Substitution by substitution: a nanobody against a PIN family toxin

The target is a putative PIN family toxin from a Betaproteobacteria toxin-antitoxin system, possibly a single domain: MRLVTDTNVVVSGLLWLGNPGRLLEAAALGQVTLYTSPALVAELSATLSTPKLSRPIVRSGLSLGDLLERYLDVAIVVQPVAVPRVVPGDADDDEVLACALAANADLIVSGDKHLLNLGAEHQGVRIVTPSEAVRLIDK

The starting nanobody, numbered sequentially rather than by an antibody scheme, is: QVQLQESGGGLVQAGGSLRLSCAASGSVDSDYVWGWYRQAPGKQREFVAISLDGIDLMAGSVKGRFTISRDNAKNTVYLQMNSLEPEDTAVYYCNVTDGKNTYWGQGTQVTVSA

Here is the predicted structure of the unmutated complex.
Amino acid sequence: MRLVTDTNVVVSGLLWLGNPGRLLEAAALGQVTLYTSPALVAELSATLSTPKLSRPIVRSGLSLGDLLERYLDVAIVVQPVAVPRVVPGDADDDEVLACALAANADLIVSGDKHLLNLGAEHQGVRIVTPSEAVRLIDK
Amino acid sequence: QVQLQESGGGLVQAGGSLRLSCAASGSVDSDYVWGWYRQAPGKQREFVAISLDGIDLMAGSVKGRFTISRDNAKNTVYLQMNSLEPEDTAVYYCNVTDGKNTYWGQGTQVTVSA
């Protein structure tokens, strides 16, 4: 099963337990294949550098660099050809879609209403919540 | 709008060293993320290193052997590769991204012979 996640799912999985954390663990165990792109890596780095996340990061006992390394150890980098404007009001969601198409992904995992509002499927890629994705993995 | 050119690849014996360079033409802000990636024959492209504002990250397989650095005045990023192993044989690519636009070089071949 080939997955792409939005940045907030990755942040939640790195800093808190739960369904996002289970997805990262599944990727580490080889139960799924997680894909990313250089644009998504840059977004994750910028998000983890925001002051609002400094306290959760300190509480984790991990450096920003450690968190990025953990993600990049389990994710495969792909190169999107183009980034079409599909999601109204969120160009970062367009990067998630571009990565999923480049990776020939089965699932996009997101809690973002803009992505979920594209419907259950977009261009052959199913868009699901983290809880839905965990149920699919555990089958 | 940004063009990248890698250099410094070649053939080296195991245990040797190489330094790769990636120079950008055009304007690259200091907040761009530079990266090195590699692809061995029959394998997917993998992360090697990234350099972002104040943070350098290395893949676990090259940690302690490779060092990324950058010179913003020259719009250039470097990859110092020491203690090279045959498993390091790949085409090495640099990129730069601001999160919206990603620019890739054409790659430079590194071959490590036993």

The site includes two helical stretches of the target, Pro38 to Ser45 and Gly65 to Asp73, and a loop carrying Val77 and Gln79. At the start, the binder's CDR3 covers target Pro38, its CDR2 meets target Ser45, Leu64, Gly65 and Leu68, and its framework reaches the loop. All structures and binding effects here are computed, not measured. Each design substitutes binder residues in the working design, the best one so far.

What happens on changing valine 33 to phenylalanine, leucine 52 to proline and leucine 57 to glutamine? The design ranks lower. The original residues touch target Ala42, Ser45, Gly65 and Leu68, but the variant cannot be placed reliably, so a loss of hydrophobic fit is only an inference.

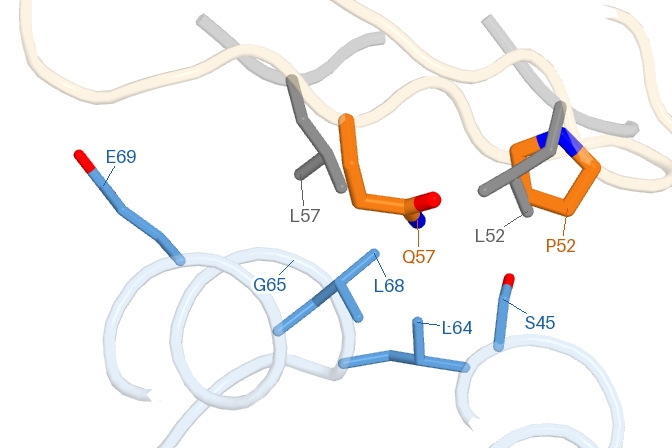
Leucine 57 to glutamine and leucine 52 to proline (old side chains gray, new orange), with target Ser45, Gly65 and Leu68 (blue). These views use one predicted model apiece and draw its polar contacts as dashes; the description keeps to bonds found in a majority of the models.

How does the starting design respond to isoleucine 50 to threonine, leucine 52 to valine, leucine 57 to proline and lysine 100 to arginine? Computed binding goes down. No trustworthy complex emerges; proline may distort CDR2 where leucine meets target Gly65 and Leu68.

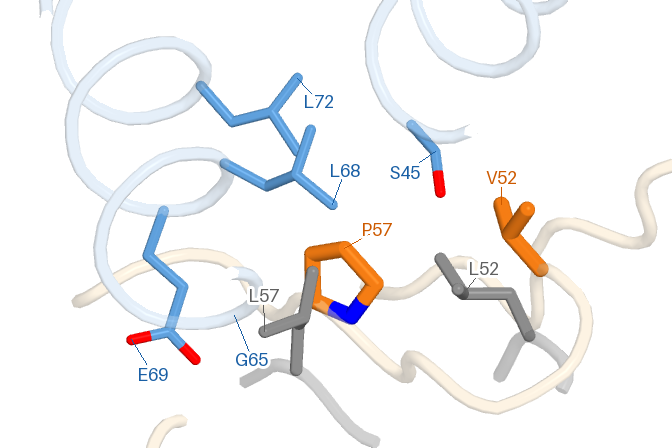
Leucine 57 to proline and leucine 52 to valine, with target Ser45, Gly65 and Leu68.

What about asparagine 95 to isoleucine, threonine 97 to isoleucine and glycine 99 to asparagine? This design underperforms in silico. Binder Asn95 and Thr97 rest against target Pro38, and larger, nonpolar replacements may fit poorly there, although their placement is uncertain.

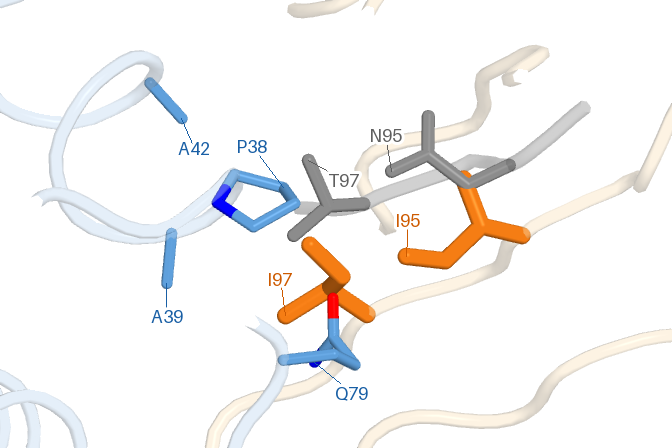
Threonine 97 and asparagine 95 each to isoleucine, with target Pro38 and Gln79.

What does asparagine 95 to aspartate do alone? It is computed to be favorable and enters the working design. This CDR3 residue trades contact with target Pro38 for a hydrogen bond to target Gln79, whose amide is a natural donor for a carboxylate. Binder Ile50, Leu52 and Thr102 also gain contact with target Pro38, Ala42 and Gln79, respectively.

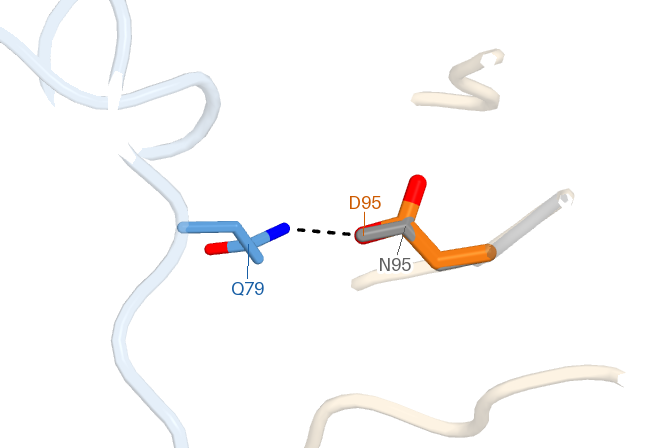
Asparagine 95 to aspartate with target Gln79, the old binder overlaid on the new pose.

What follows from isoleucine 55 to asparagine, aspartate 95 to serine and lysine 100 to tyrosine? The design ranks far lower. Its binding mode is unresolved, but it plausibly sacrifices both aspartate's bond to target Gln79 and isoleucine's hydrophobic contact with target Leu64 and Leu68.

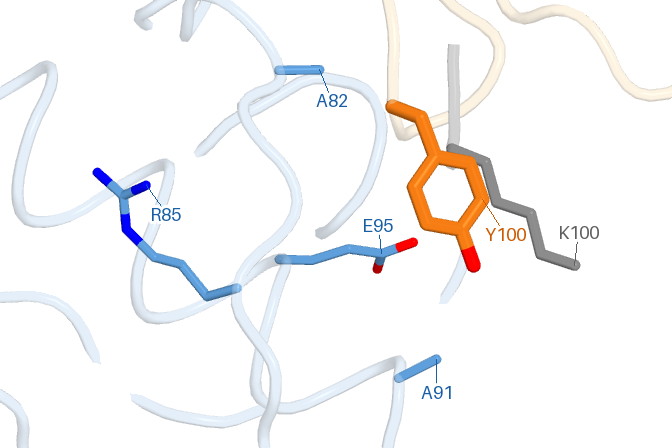
Lysine 100 to tyrosine, with target Arg85, Ala91 and Glu95.

How do isoleucine 55 to phenylalanine, leucine 57 to tyrosine and lysine 100 to histidine fare? Computed binding goes up sharply, and all are carried forward. In CDR2, Ile55 touches target Leu64 and Leu68, whereas Phe55 spreads across target Gly65, Leu68, Glu69 and Leu72. Binder Tyr57, replacing a leucine on target Leu68 and Leu72, lies along Glu69, Leu72 and Asp73, hydrogen bonding to Asp73 and the Leu72 backbone. In CDR3, His100 settles on target Ala91, where lysine only skims the nearby surface. Broad rings probably suit this helix, with the hydroxyl serving its polar groups, but no substitution can be credited alone.

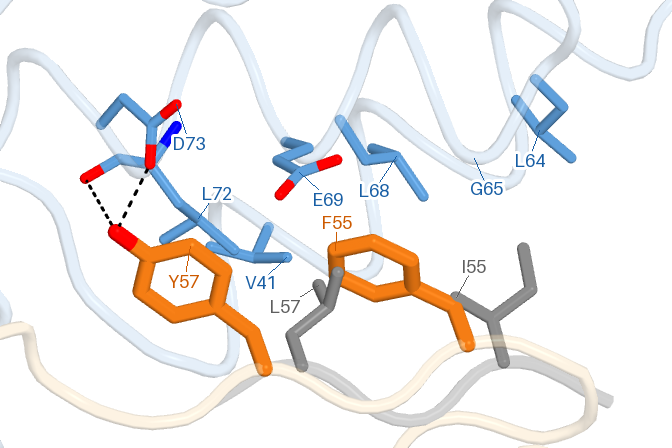
Leucine 57 to tyrosine and isoleucine 55 to phenylalanine, with target Leu68, Glu69, Leu72 and Asp73.

What comes of glycine 54 to aspartate, aspartate 56 to threonine, methionine 58 to alanine and aspartate 98 to glutamine? The result outperforms the working design in silico and replaces it. None of these positions touches the target consistently, before or after. Binder His100 gains packing against target Glu95, but the contacts otherwise leave the gain unexplained.

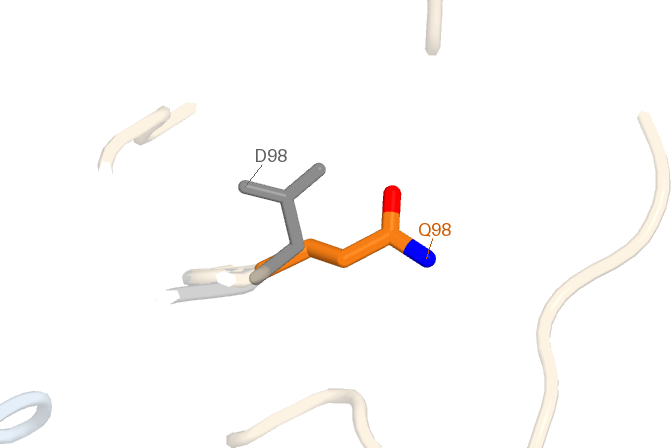
Aspartate 98 to glutamine, with no target residue near enough to draw.

What is the effect of leucine 52 to isoleucine, histidine 100 to tyrosine and threonine 102 to glycine? The set is computed to be unfavorable. Binder Ile52 keeps target Val41 but loses Ala42. Binder Tyr100 reaches target Val83 and Arg85 and hydrogen bonds to target Asp94 instead of Glu95. Glycine, lacking a side chain, gives up threonine's contact with target Gln79, a possible source of the drop.

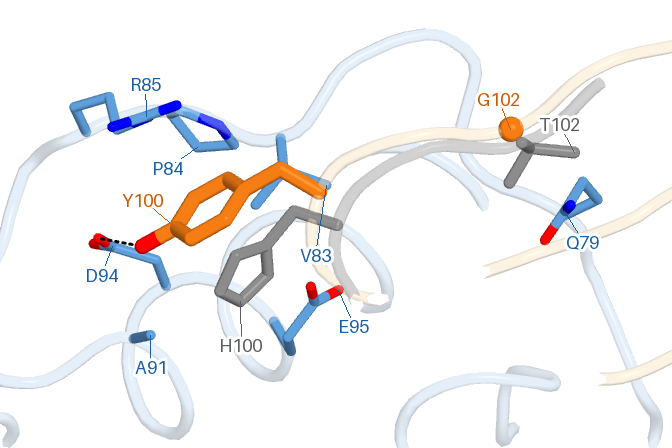
Histidine 100 to tyrosine and threonine 102 to glycine, with target Gln79, Asp94 and Glu95.

And glycine 99 to proline by itself? Computed binding is essentially unchanged, and glycine stays. Either residue merely grazes target Glu95. Neighboring binder His100 exchanges its earlier Glu95 contacts for a backbone hydrogen bond to that residue, plus packing and a hydrogen bond with target Arg85, apparently an even trade. Binder Ile50 also loses target Pro38.

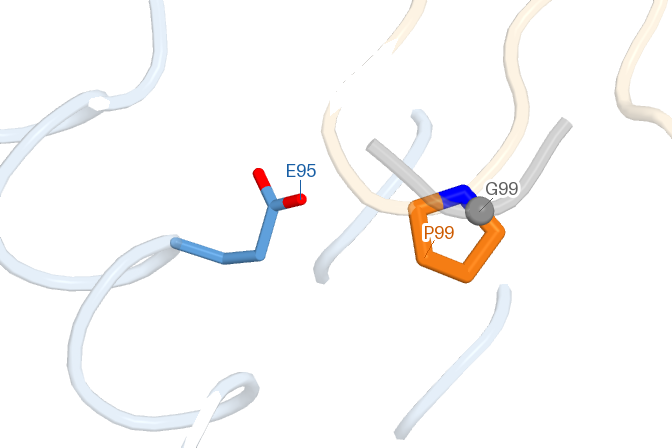
Glycine 99 to proline, with target Glu95.

Where do leucine 52 to asparagine, phenylalanine 55 to tyrosine and glycine 99 to glutamate lead? Computed binding goes down steeply. Binder Asn52 leaves target Val41 and Ala42 and only brushes Ser45, while binder Tyr55 retains just Leu68 of phenylalanine's patch. Binder Glu99 stays peripheral, and Ile50 slips off target Pro38. Added polarity at largely hydrophobic contacts is a likely cause.

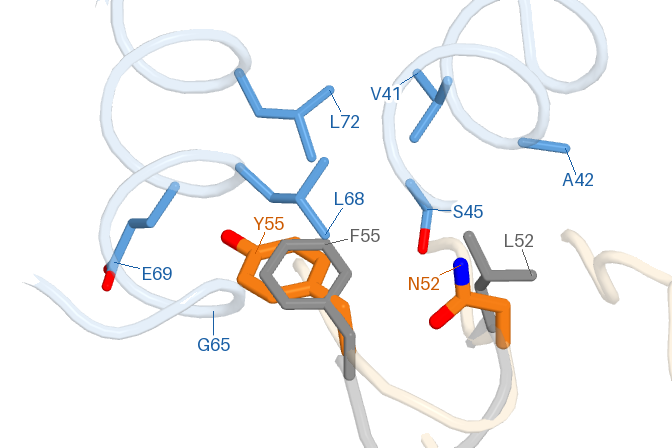
Phenylalanine 55 to tyrosine and leucine 52 to asparagine, with target Val41, Ala42, Ser45 and Leu68.

What if the substitutions are valine 33 to tyrosine, isoleucine 50 to tryptophan, tyrosine 57 to methionine and glycine 99 to methionine? The design underperforms badly in silico. There is no dependable structure to inspect, but large rings may crowd target Pro38, and methionine cannot reproduce tyrosine's hydrogen bonds to target Leu72 and Asp73.

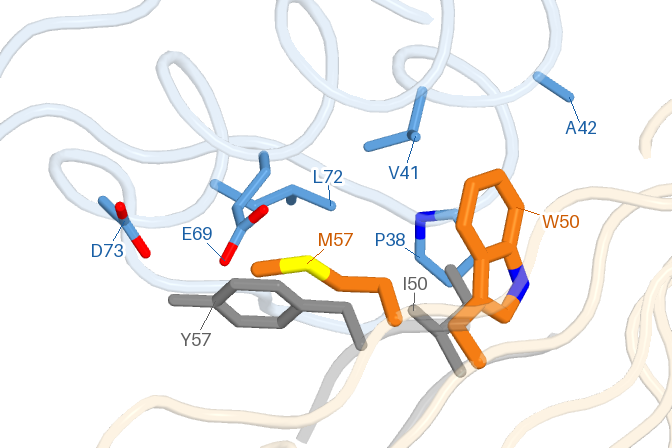
Tyrosine 57 to methionine and isoleucine 50 to tryptophan, with target Pro38, Leu72 and Asp73.

How about isoleucine 50 to proline, leucine 52 to valine and aspartate 95 to glycine? Together they are computed to be strongly unfavorable. The prediction settles on no clear arrangement. Glycine removes the carboxylate that bonds to target Gln79, and the smaller CDR2 residues may fall short of target Pro38, Val41 and Ala42.

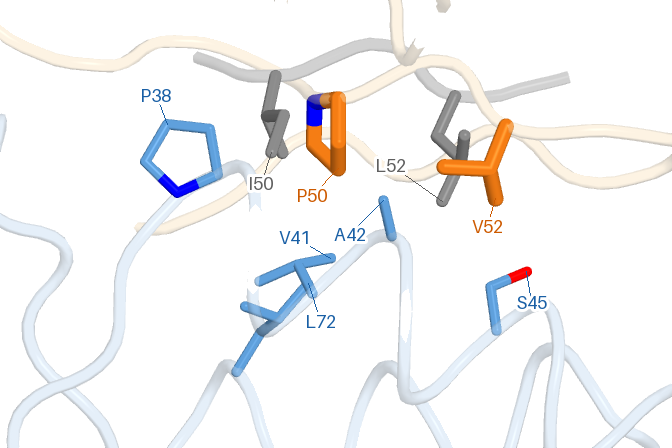
Leucine 52 to valine and isoleucine 50 to proline, with target Pro38, Val41 and Ala42.

What results from leucine 52 to methionine, aspartate 53 to tyrosine, phenylalanine 55 to tyrosine and tyrosine 57 to tryptophan? This design ranks much lower. Its docking is too uncertain to interpret, though aromatic character alone seems insufficient: tryptophan is bulkier than tyrosine and has no hydroxyl to offer target Asp73.

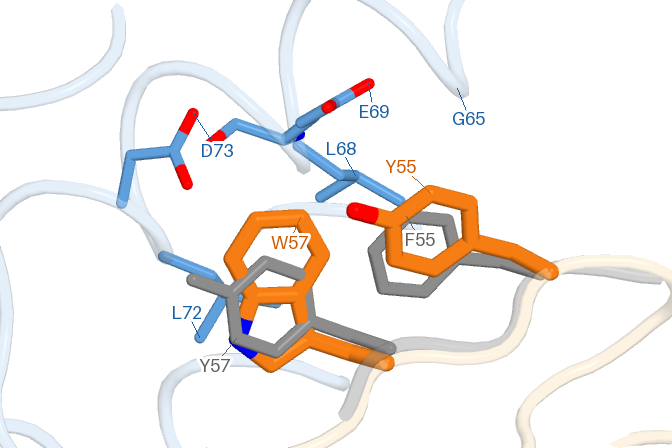
Phenylalanine 55 to tyrosine and tyrosine 57 to tryptophan, with target Leu68, Leu72 and Asp73.

How does the working design take phenylalanine 55 to glutamine, tyrosine 57 to alanine and histidine 100 to isoleucine? Computed binding goes far down. Binder Gln55 touches only target Leu64, Ala57 only target Glu69, and Ile100 only target Glu95, with the hydrogen bonds from these positions gone. The nanobody shifts, pulling its Val33 and Ile50 off target Pro38, which suggests that the rings help hold its orientation.

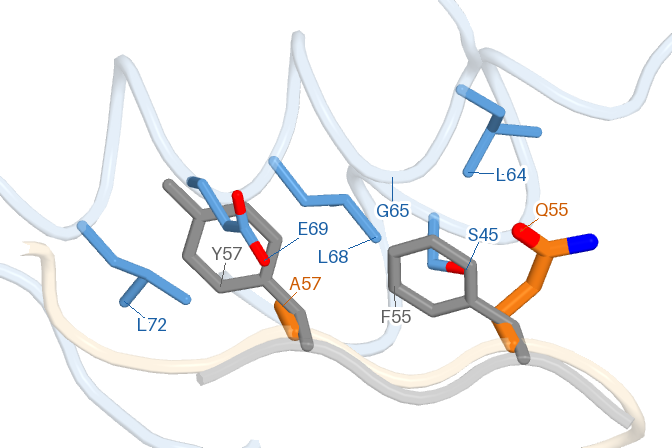
Tyrosine 57 to alanine and phenylalanine 55 to glutamine, with target Leu64, Glu69 and Leu72, the old binder overlaid on the new pose.

What do leucine 52 to isoleucine, aspartate 53 to glycine and histidine 100 to tyrosine bring? The design ranks about level and is not adopted. Binder Ile52 holds both target Val41 and Ala42, position 53 remains without steady contact, and binder Tyr100 again bonds to target Asp94. The earlier design with Ile52 and Tyr100 therefore probably suffers from losing binder Thr102, although the difference at position 53 clouds the comparison.

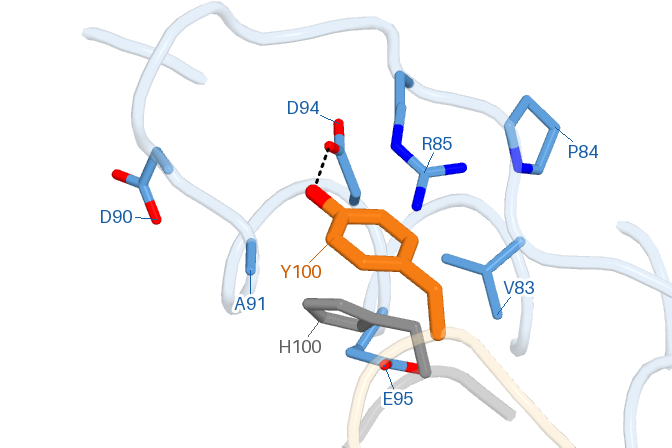
Histidine 100 to tyrosine, with target Val83, Arg85, Ala91 and Asp94.

The best design overall carries the new residues Asp54, Phe55, Thr56, Tyr57, Ala58, Asp95, Gln98 and His100. It ranks far higher than the start, with a confidently predicted interface: QVQLQESGGGLVQAGGSLRLSCAASGSVDSDYVWGWYRQAPGKQREFVAISLDDFTYAAGSVKGRFTISRDNAKNTVYLQMNSLEPEDTAVYYCDVTQGHNTYWGQGTQVTVSA

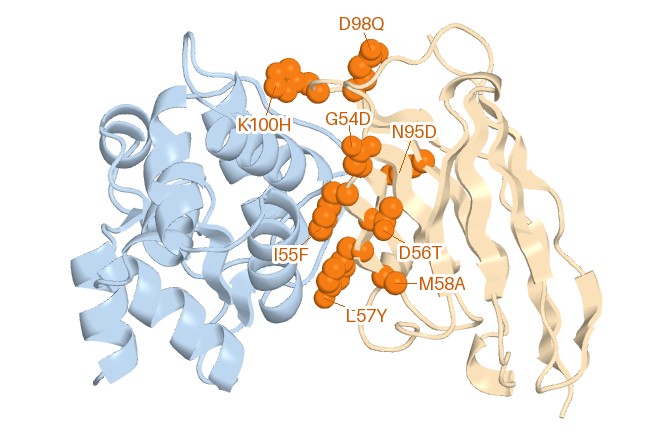
The final complex, target pale blue and binder pale orange, with side chains that differ from the start as orange spheres.

Against this target, the predictions favor a pair of CDR2 aromatics: Phe55 over target Leu68 and Leu72, and Tyr57 hydrogen bonding to target Asp73, which also forms a salt bridge with binder Lys63. They favor medium-sized aliphatic residues at binder positions 33, 50 and 52 for target Pro38, Val41 and Ala42. Target Gln79 is best served by hydrogen bonds from binder Asp95 and Thr97, with binder Tyr37, Thr102 and Trp104 packed around it. Binder position 100 appears to accept histidine or tyrosine, each bonding to an acidic target residue. The computed warnings, all drawn from combined substitutions, are to avoid prolines at CDR2 contacts, polar residues at 52 and 55, bulky rings at 33 and 50, and the loss of Tyr57, Asp95 or Thr102.